The starting design was a 126-residue nanobody directed at peptidyl-prolyl cis-trans isomerase C from Poriferisphaera corsica. Every structure and binding verdict here came from prediction, not measurement.

Target: MARAVASHILVSTEAEALELKKEIDAGVSSFADLAKQKSQCPSGRAGGSLGEFGQGDMVPEFDAVVFGDIELGKVSEPVKTQFGYHLLIVEKRIG

Starting nanobody: QVQLQESGGGLVQAGGSLRLSCAASERIDSDYMIGWFRQGPGKEREFAAAISWYRDSTYYADSVKGRFTISRDNDKNTVYLQMNSLKPDDTAVYYCAASRFFPPLGGIRTDQGTYWGQGTQVTVSS

Computed backbone of the complex, before any changes:
Amino acid sequence: MARAVASHILVSTEAEALELKKEIDAGVSSFADLAKQKSQCPSGRAGGSLGEFGQGDMVPEFDAVVFGDIELGKVSEPVKTQFGYHLLIVEKRIG
Amino acid sequence: QVQLQESGGGLVQAGGSLRLSCAASERIDSDYMIGWFRQGPGKEREFAAAISWYRDSTYYADSVKGRFTISRDNDKNTVYLQMNSLKPDDTAVYYCAASRFFPPLGGIRTDQGTYWGQGTQVTVSS
């Protein structure tokens, strides 16, 4: 079974997610620091870390990006879920 | 270890209301979200609603928005789900859960940081 290590930032709007992505991509702020400052998920206290999880553990929209083609270490485009908008970064995929 | 106990399920006619309770055995720290998942006959378990002490956030599945309200009572370590305007499609076993992996948690996880109750049956007759 496929597994991954990833982190995320959860915000309410696509506009806020895009703004945070621009800051990270420009090197103005780190993903972890923005997760601590802005994420609505409690994982934000750990820089957005979700640890290791298996394919199917997360909601379908999130799962599809984590186990898709996104380059490791690259911040995703905003991912819409029933919880809001996520930026995610995949540290590694296993299997 | 946190234990969660659900109560308040039962049989109700369509259009009616029920209030579910989820009592935690000890105070839940602000790193957790507490919420409800449900599993209807022949269906996979799905998210219904969650509430967090972290930044006072509430979340609802689209299927229940406007009809269900989640709330908490910190003095009793209890989370409530007020379910109004119930429909036959709301028939399910409702599970209380506590996890640091809400909101991206889509299915059941057995790893650390997620605790589940045993479930309470809600049946909505037409």
């Amino acid at each position: 079974m496929a597994r991954a290590v990833a982190s995320h930032i959860l915000v309410s709007t696509e506009a806020e997610a895009l703004e945070l992505k621009k800051e990270i991509d420009a090197g103005v702020s780190s993903f972890a620091d923005l997760a601590k400052q802005k994420s609505q998920c409690p994982s934000g206290r750990a820089g957005g870390s979700l640890g290791e999880f298996g394919q199917g553990d997360m909601v379908p929209e999130f799962d599809a990006v984590v186990f898709g083609d996104i380059e490791l270490g690259k911040v995703s485009e905003p991912v819409k879920t029933q919880f809001g908008y996520h930026l995610l970064i995949v540290e590694k995929r296993i299997g | 270890q946190v234990q969660l106990q659900e109560s308040g399920g039962g049989l109700v006619q369509a259009g009616g209301s029920l209030r579910l309770s989820c009592a935690a055995s000890e105070r839940i720290d602000s790193d957790y979200m507490i919420g409800w998942f449900r599993q209807g006959p022949g269906k996979e378990r799905e998210f219904a609603a969650a509430i967090s002490w972290y930044r006072d956030s509430t979340y609802y599945a689209d299927s229940v928005k406007g009809r269900f309200t989640i709330s908490r009572d910190n003095d009793k370590n209890t989370v409530y789900l007020q379910m109004n305007s119930l429909k036959p499609d709301d028939t399910a076993v409702y599970y209380c859960a506590a996890s640091r992996f809400f909101p991206p948690l889509g299915g059941i996880r057995t790893d650390q940081g997620t605790y589940w109750g045993q479930g309470t049956q809600v049946t909505v007759s037409s």

Numbering runs sequentially along each chain, not by an antibody scheme. The binder's CDR1 met the target's R45, while CDR2 lay along target residues K36 to R45 and reached L10 and F83. CDR3 set P103 and P104 against a largely hydrophobic patch including the target's L10, L50, M58 and F83. Each round modified the best design so far, called the template.

Following S30D+F102R, the complex showed greatly improved predicted binding, and this variant became the template. In CDR1, S30 had hydrogen-bonded to the target's R45. D30 formed a salt bridge instead, a natural pairing for arginine. In CDR3, F102 had grazed the target's C41 and P42, whereas R102 found no lasting partner. The binder also repositioned: its D31 left R45 for P42, F101 reached P42 as M33 lost it, and S57 met the target's Q40. Neither replacement could be credited alone.

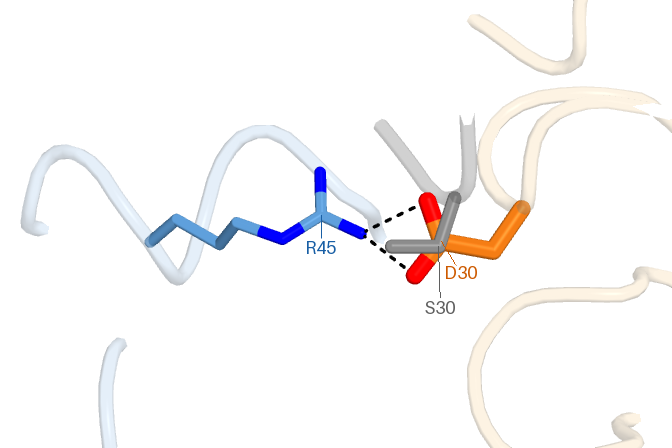
S30D beside the target's R45, with the old side chain gray, the new one orange and target residues blue. In every panel, a dashed line is a polar contact in that particular model; the text goes by what most predictions agree on, which may be fewer bonds.

The verdict on I108L was computed to be inconsequential, and the template stayed. This CDR3 isoleucine had rested on the target's F83. Leucine kept that contact and added Q82, including a backbone hydrogen bond, without an evident payoff.

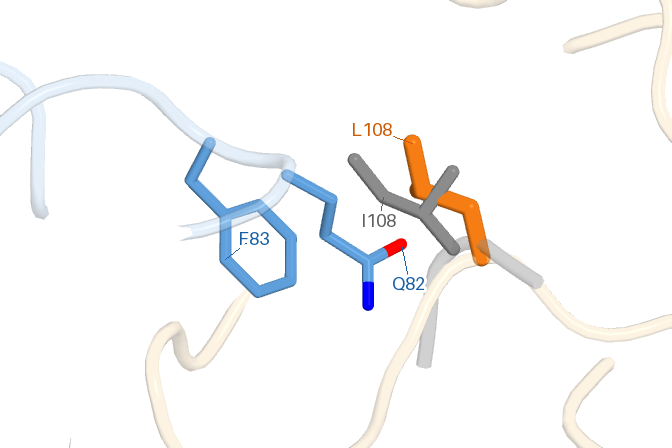
I108L with the target's Q82 and F83.

The call for G106L was that predicted binding was sharply down. G106 in CDR3 had brushed the target's D57, V59 and F83, while leucine brushed only V59. The binder's D31 regained its salt bridge to R45, but I108 lost F83. The loop may have needed glycine's small size or backbone freedom.

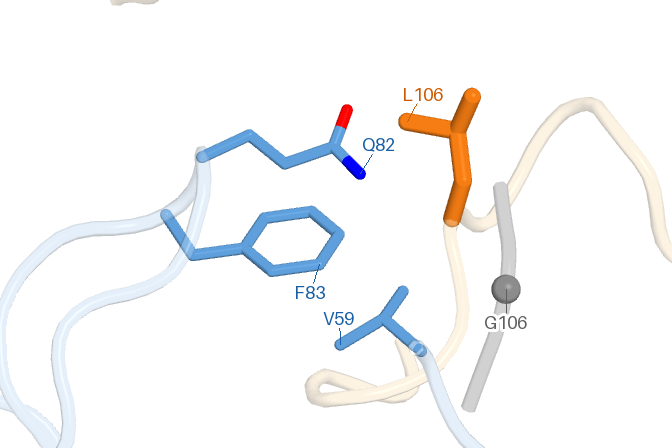
G106L with the target's V59, Q82 and F83.

Introducing Y54I+L105M brought a steep decline in predicted binding. Y54 in CDR2 had covered the target's Q40, C41, P42 and R45, and L105 in CDR3 had leaned on D57 and M58. The variant could not be placed reliably, so its contacts were unknown. Losing the broad ring was a plausible cause, though methionine could have shared the blame.

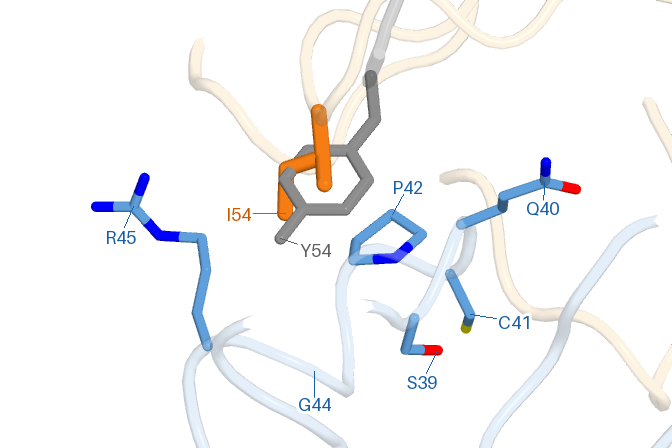
Y54I with target residues S39 to P42, G44 and R45.

In the model, F101M appeared to leave the binder far worse at binding the target. This CDR3 phenylalanine had touched both P42 and F83 of the target, and with methionine no dependable arrangement emerged. A flat, rigid ring probably braced those two residues better than a flexible chain could.

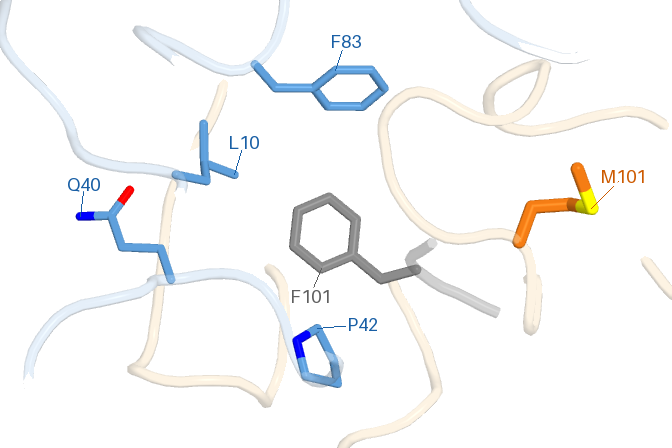
F101M overlaid on the earlier design's pose, with the target's L10, Q40, P42 and F83.

With Y54W in place, the binder roughly matched the template in predicted binding, and the replacement was not kept. Tryptophan preserved tyrosine's contacts with the target's Q40, C41, P42 and R45, and added hydrogen bonds to the backbone of S39 and C41. This suggested that aromatic coverage mattered more here than extra hydrogen bonds.

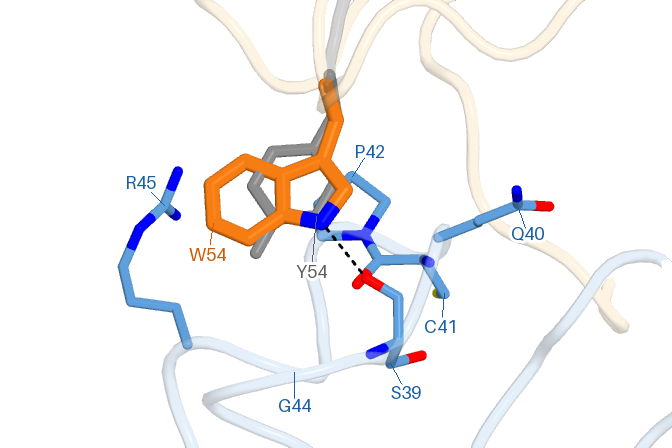
Y54W with target residues S39 to P42, G44 and R45.

After P103R+P104A, the complex showed impaired predicted binding. In CDR3, P103 had touched the target's L10, C41 and F83 and made a backbone hydrogen bond to H8. P104 had nestled against H8, L50, M58 and F62, with a backbone bond to V59. R103 held nothing consistently, A104 reached only F83, and the binder's L105 lost D57 and M58. New contacts elsewhere, such as the binder's F101 with L10, apparently did not compensate.

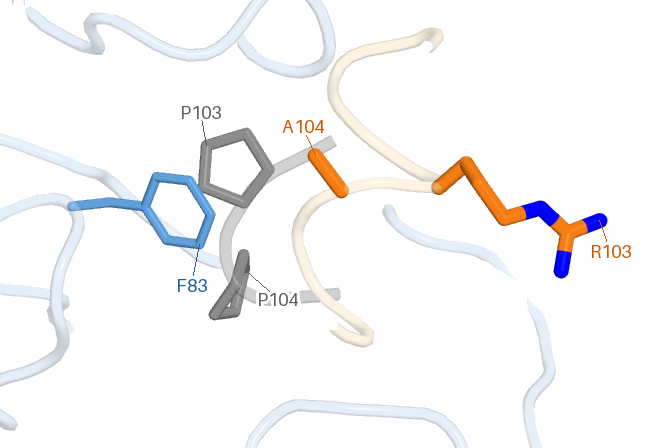
P103R+P104A with the target's F83, the old binder overlaid on the new pose.

For R55E+Y59K, the computed verdict was strongly detrimental. In CDR2, R55 had hydrogen-bonded to the target backbone at K36, Q37 and S39, and Y59 had lain against F83. The variant had no trustworthy placement. Glutamate cannot donate those bonds and lysine has no ring to offer F83, so either might have been responsible.

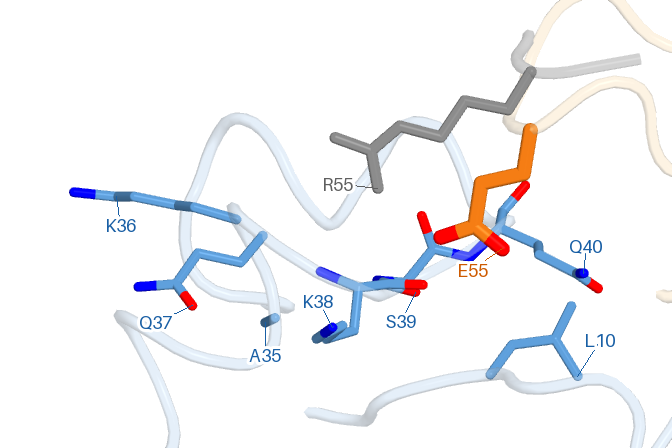
R55E overlaid on the earlier design's pose, with the target's L10 and A35 to Q40.

The call on Y54N put predicted binding far down. Tyrosine's contacts across the target's Q40, C41, P42 and R45 gave way to an uncertain complex. Since tryptophan had been tolerated, the small, polar asparagine most likely lacked the surface to cover this stretch.

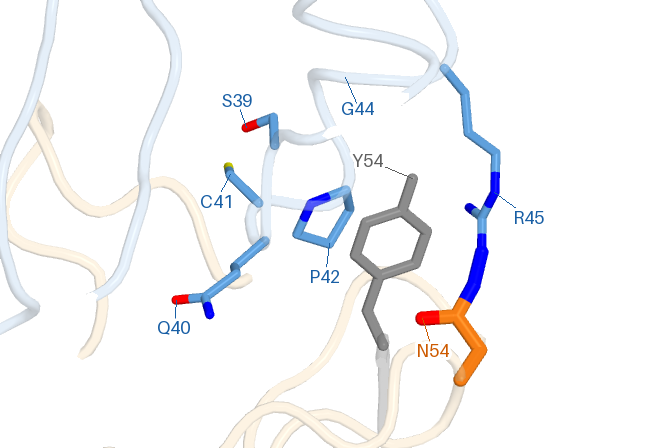
Y54N with target residues S39 to P42, G44 and R45.

Introducing S57P gave an improvement in predicted binding, and it joined the template. Serine and proline at this CDR2 position both rested against the target's Q40, so the contacts did not explain the gain. Proline may have stiffened the loop in a useful shape.

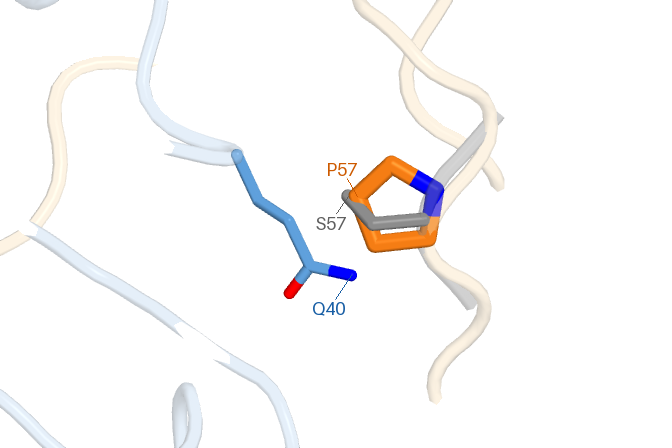
S57P with the target's Q40.

As modelled, R55S+Y59I+L105N left the binder much worse at engaging the target. R55 had bonded to the target backbone at K36 and S39, Y59 had touched F83 and bonded to its backbone, and L105 had met D57 and M58. No reliable pose remained. The replacements removed a long hydrogen-bond donor, a ring and a hydrophobic side chain at once, and their costs could not be separated.

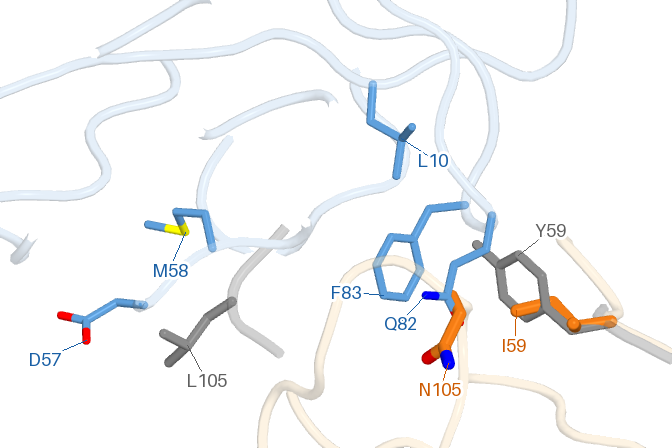
L105N and Y59I overlaid on the earlier design's pose, with the target's L10, D57, M58, Q82 and F83.

Carrying W53L+P103R+P104A, the binder was predicted to outperform the template, and all three replacements were kept. Neither tryptophan nor leaner leucine at CDR2 position 53 held the target. As before, the prolines' extensive contacts vanished, leaving A104 on the target's F83 and R103 without a partner. The binder's F101 traded F83 for L10 and C41, and R102 bonded to the backbone of L50, while Y59 lost its bond to F83 and L105 lost D57. The same proline replacements had hurt earlier, so W53L, the inherited P57 or both may have let the loops settle differently.

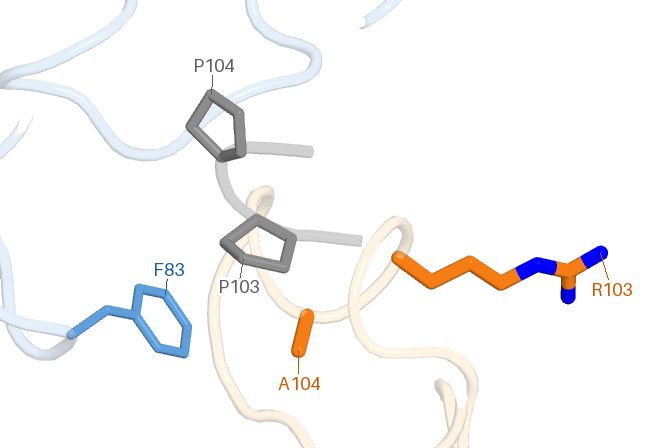
P103R and P104A with the target's F83, the old binder overlaid on the new pose.

Following S52R+R102M, predicted binding was severely impaired, and the binder's position became uncertain. S52 in CDR2 had made no persistent contact, while R102 had bonded to the backbone of the target's L50. Methionine's side chain could not supply such a bond, and a bulky arginine at 52 might also have crowded CDR2.

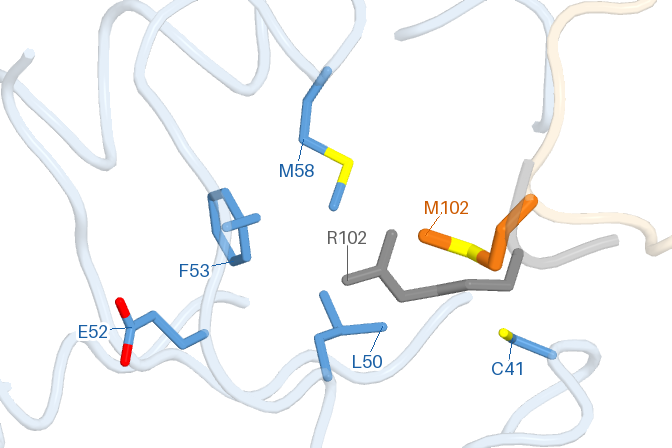
R102M overlaid on the earlier design's pose, with the target's C41, L50, E52, F53 and M58.

Q112R drew a computed verdict of inconsequential and was set aside. This CDR3 glutamine had no regular partner, and arginine only skimmed the target's D57, although the binder's F101 recovered F83. The opposite charges formed no salt bridge, which may explain the lack of gain.

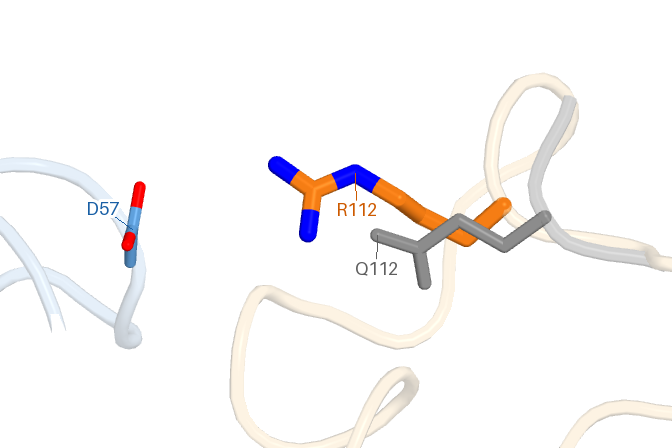
Q112R with the target's D57.

For I108L+Q112R, the call was that predicted binding was up, and the pair entered the template. L108 retained isoleucine's contacts with the target's Q82 and F83 and added a backbone hydrogen bond to Q82. R112, unlike glutamine, lightly touched G56 and D57. The binder's F101, R102 and L105 gained contact with F83, L50 and M58 respectively, while A104 lost F83. Each replacement had been neutral alone, I108L on an older template, so small effects may have combined.

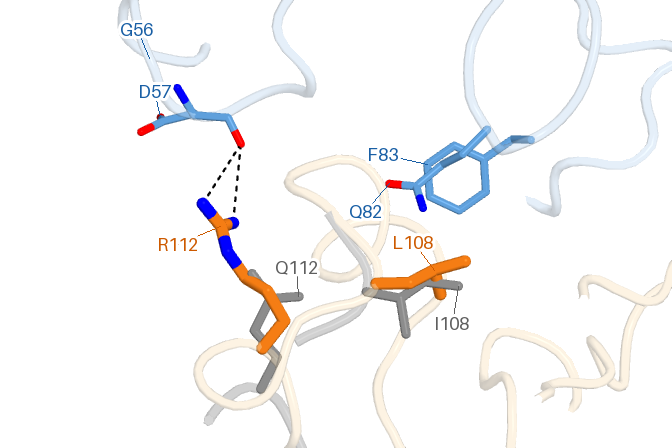
I108L+Q112R with the target's G56, D57, Q82 and F83.

Introducing R55E alone produced a large decline in predicted binding. Arginine's hydrogen bonds to the target backbone at K36, Q37 and S39 disappeared, and glutamate found no substitute. The binder moved, its P57, R102 and L105 losing Q40, L50 and M58 respectively. Those target residues around a helix end probably presented carbonyl oxygens, which suit a positive donor and repel an acid.

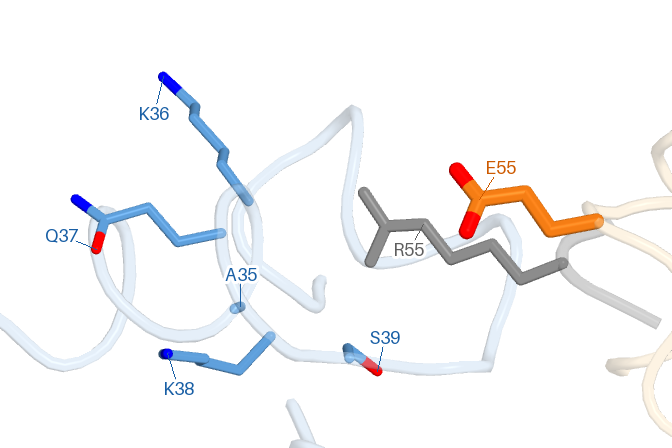
R55E with target residues A35 to S39.

In the model, Y54R+G106I+L108Y appeared to make the binder far poorer at binding, with no credible placement. Y54 had covered the target's Q40 to P42 and R45, G106 had skirted D57 to V59, and L108 had held Q82 and F83. Losing the ring and enlarging the glycine both echoed earlier declines, but the effect of tyrosine at 108 could not be isolated.

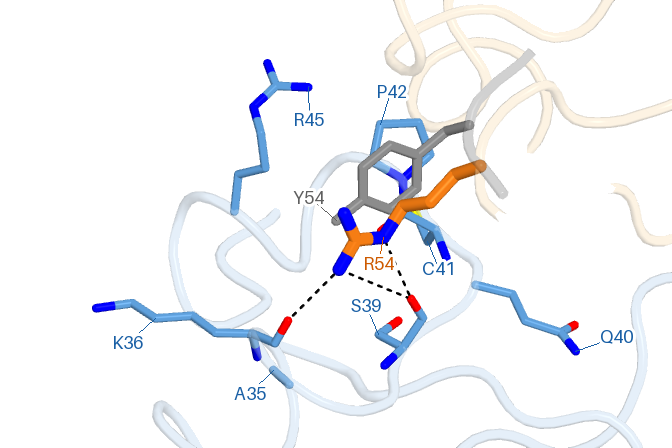
Y54R with the target's A35, K36, S39 to P42 and R45.

The best design overall carried S30D+W53L+S57P+F102R+P103R+P104A+I108L+Q112R. It had a confidently modelled interface and was predicted to bind far better than the start.

Final nanobody: QVQLQESGGGLVQAGGSLRLSCAASERIDDDYMIGWFRQGPGKEREFAAAISLYRDPTYYADSVKGRFTISRDNDKNTVYLQMNSLKPDDTAVYYCAASRFRRALGGLRTDRGTYWGQGTQVTVSS

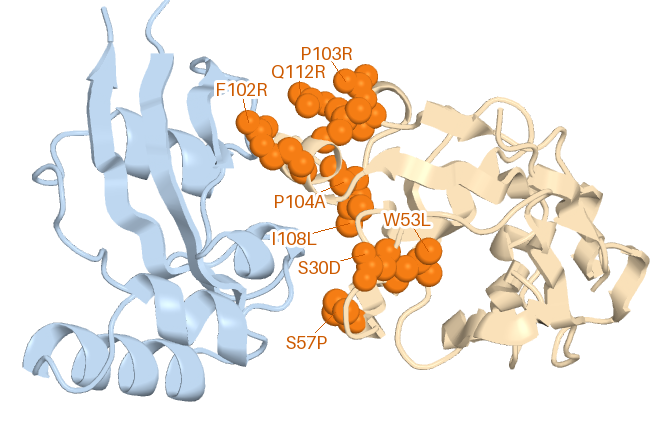
The final complex, target pale blue and binder pale orange, with side chains that differ from the start as orange spheres.

The predictions favored three anchors on this target: a large aromatic at binder position 54 over the target's Q40 to P42 and R45, arginine at 55 bonding to the backbone of K36, Q37 and S39, and phenylalanine at 101 against L10, C41, P42 and F83. Proline at 57, beside the target's Q40, also helped.

Other favored features were supported only in combination. The binder's D30 paired with the target's R45, and R102 bonded to the backbone of L50 and E52. Y59 and L108 met the target's F83, while L105 lay against H8, M58 and F83 with a backbone bond to V59.

The predictions argued against a non-aromatic residue at binder position 54, an acid at 55, methionine at 101 and bulk at 106. Removing the prolines at 103 and 104 was favored only alongside L53 and P57, and extra contacts alone were no guarantee of better predicted binding.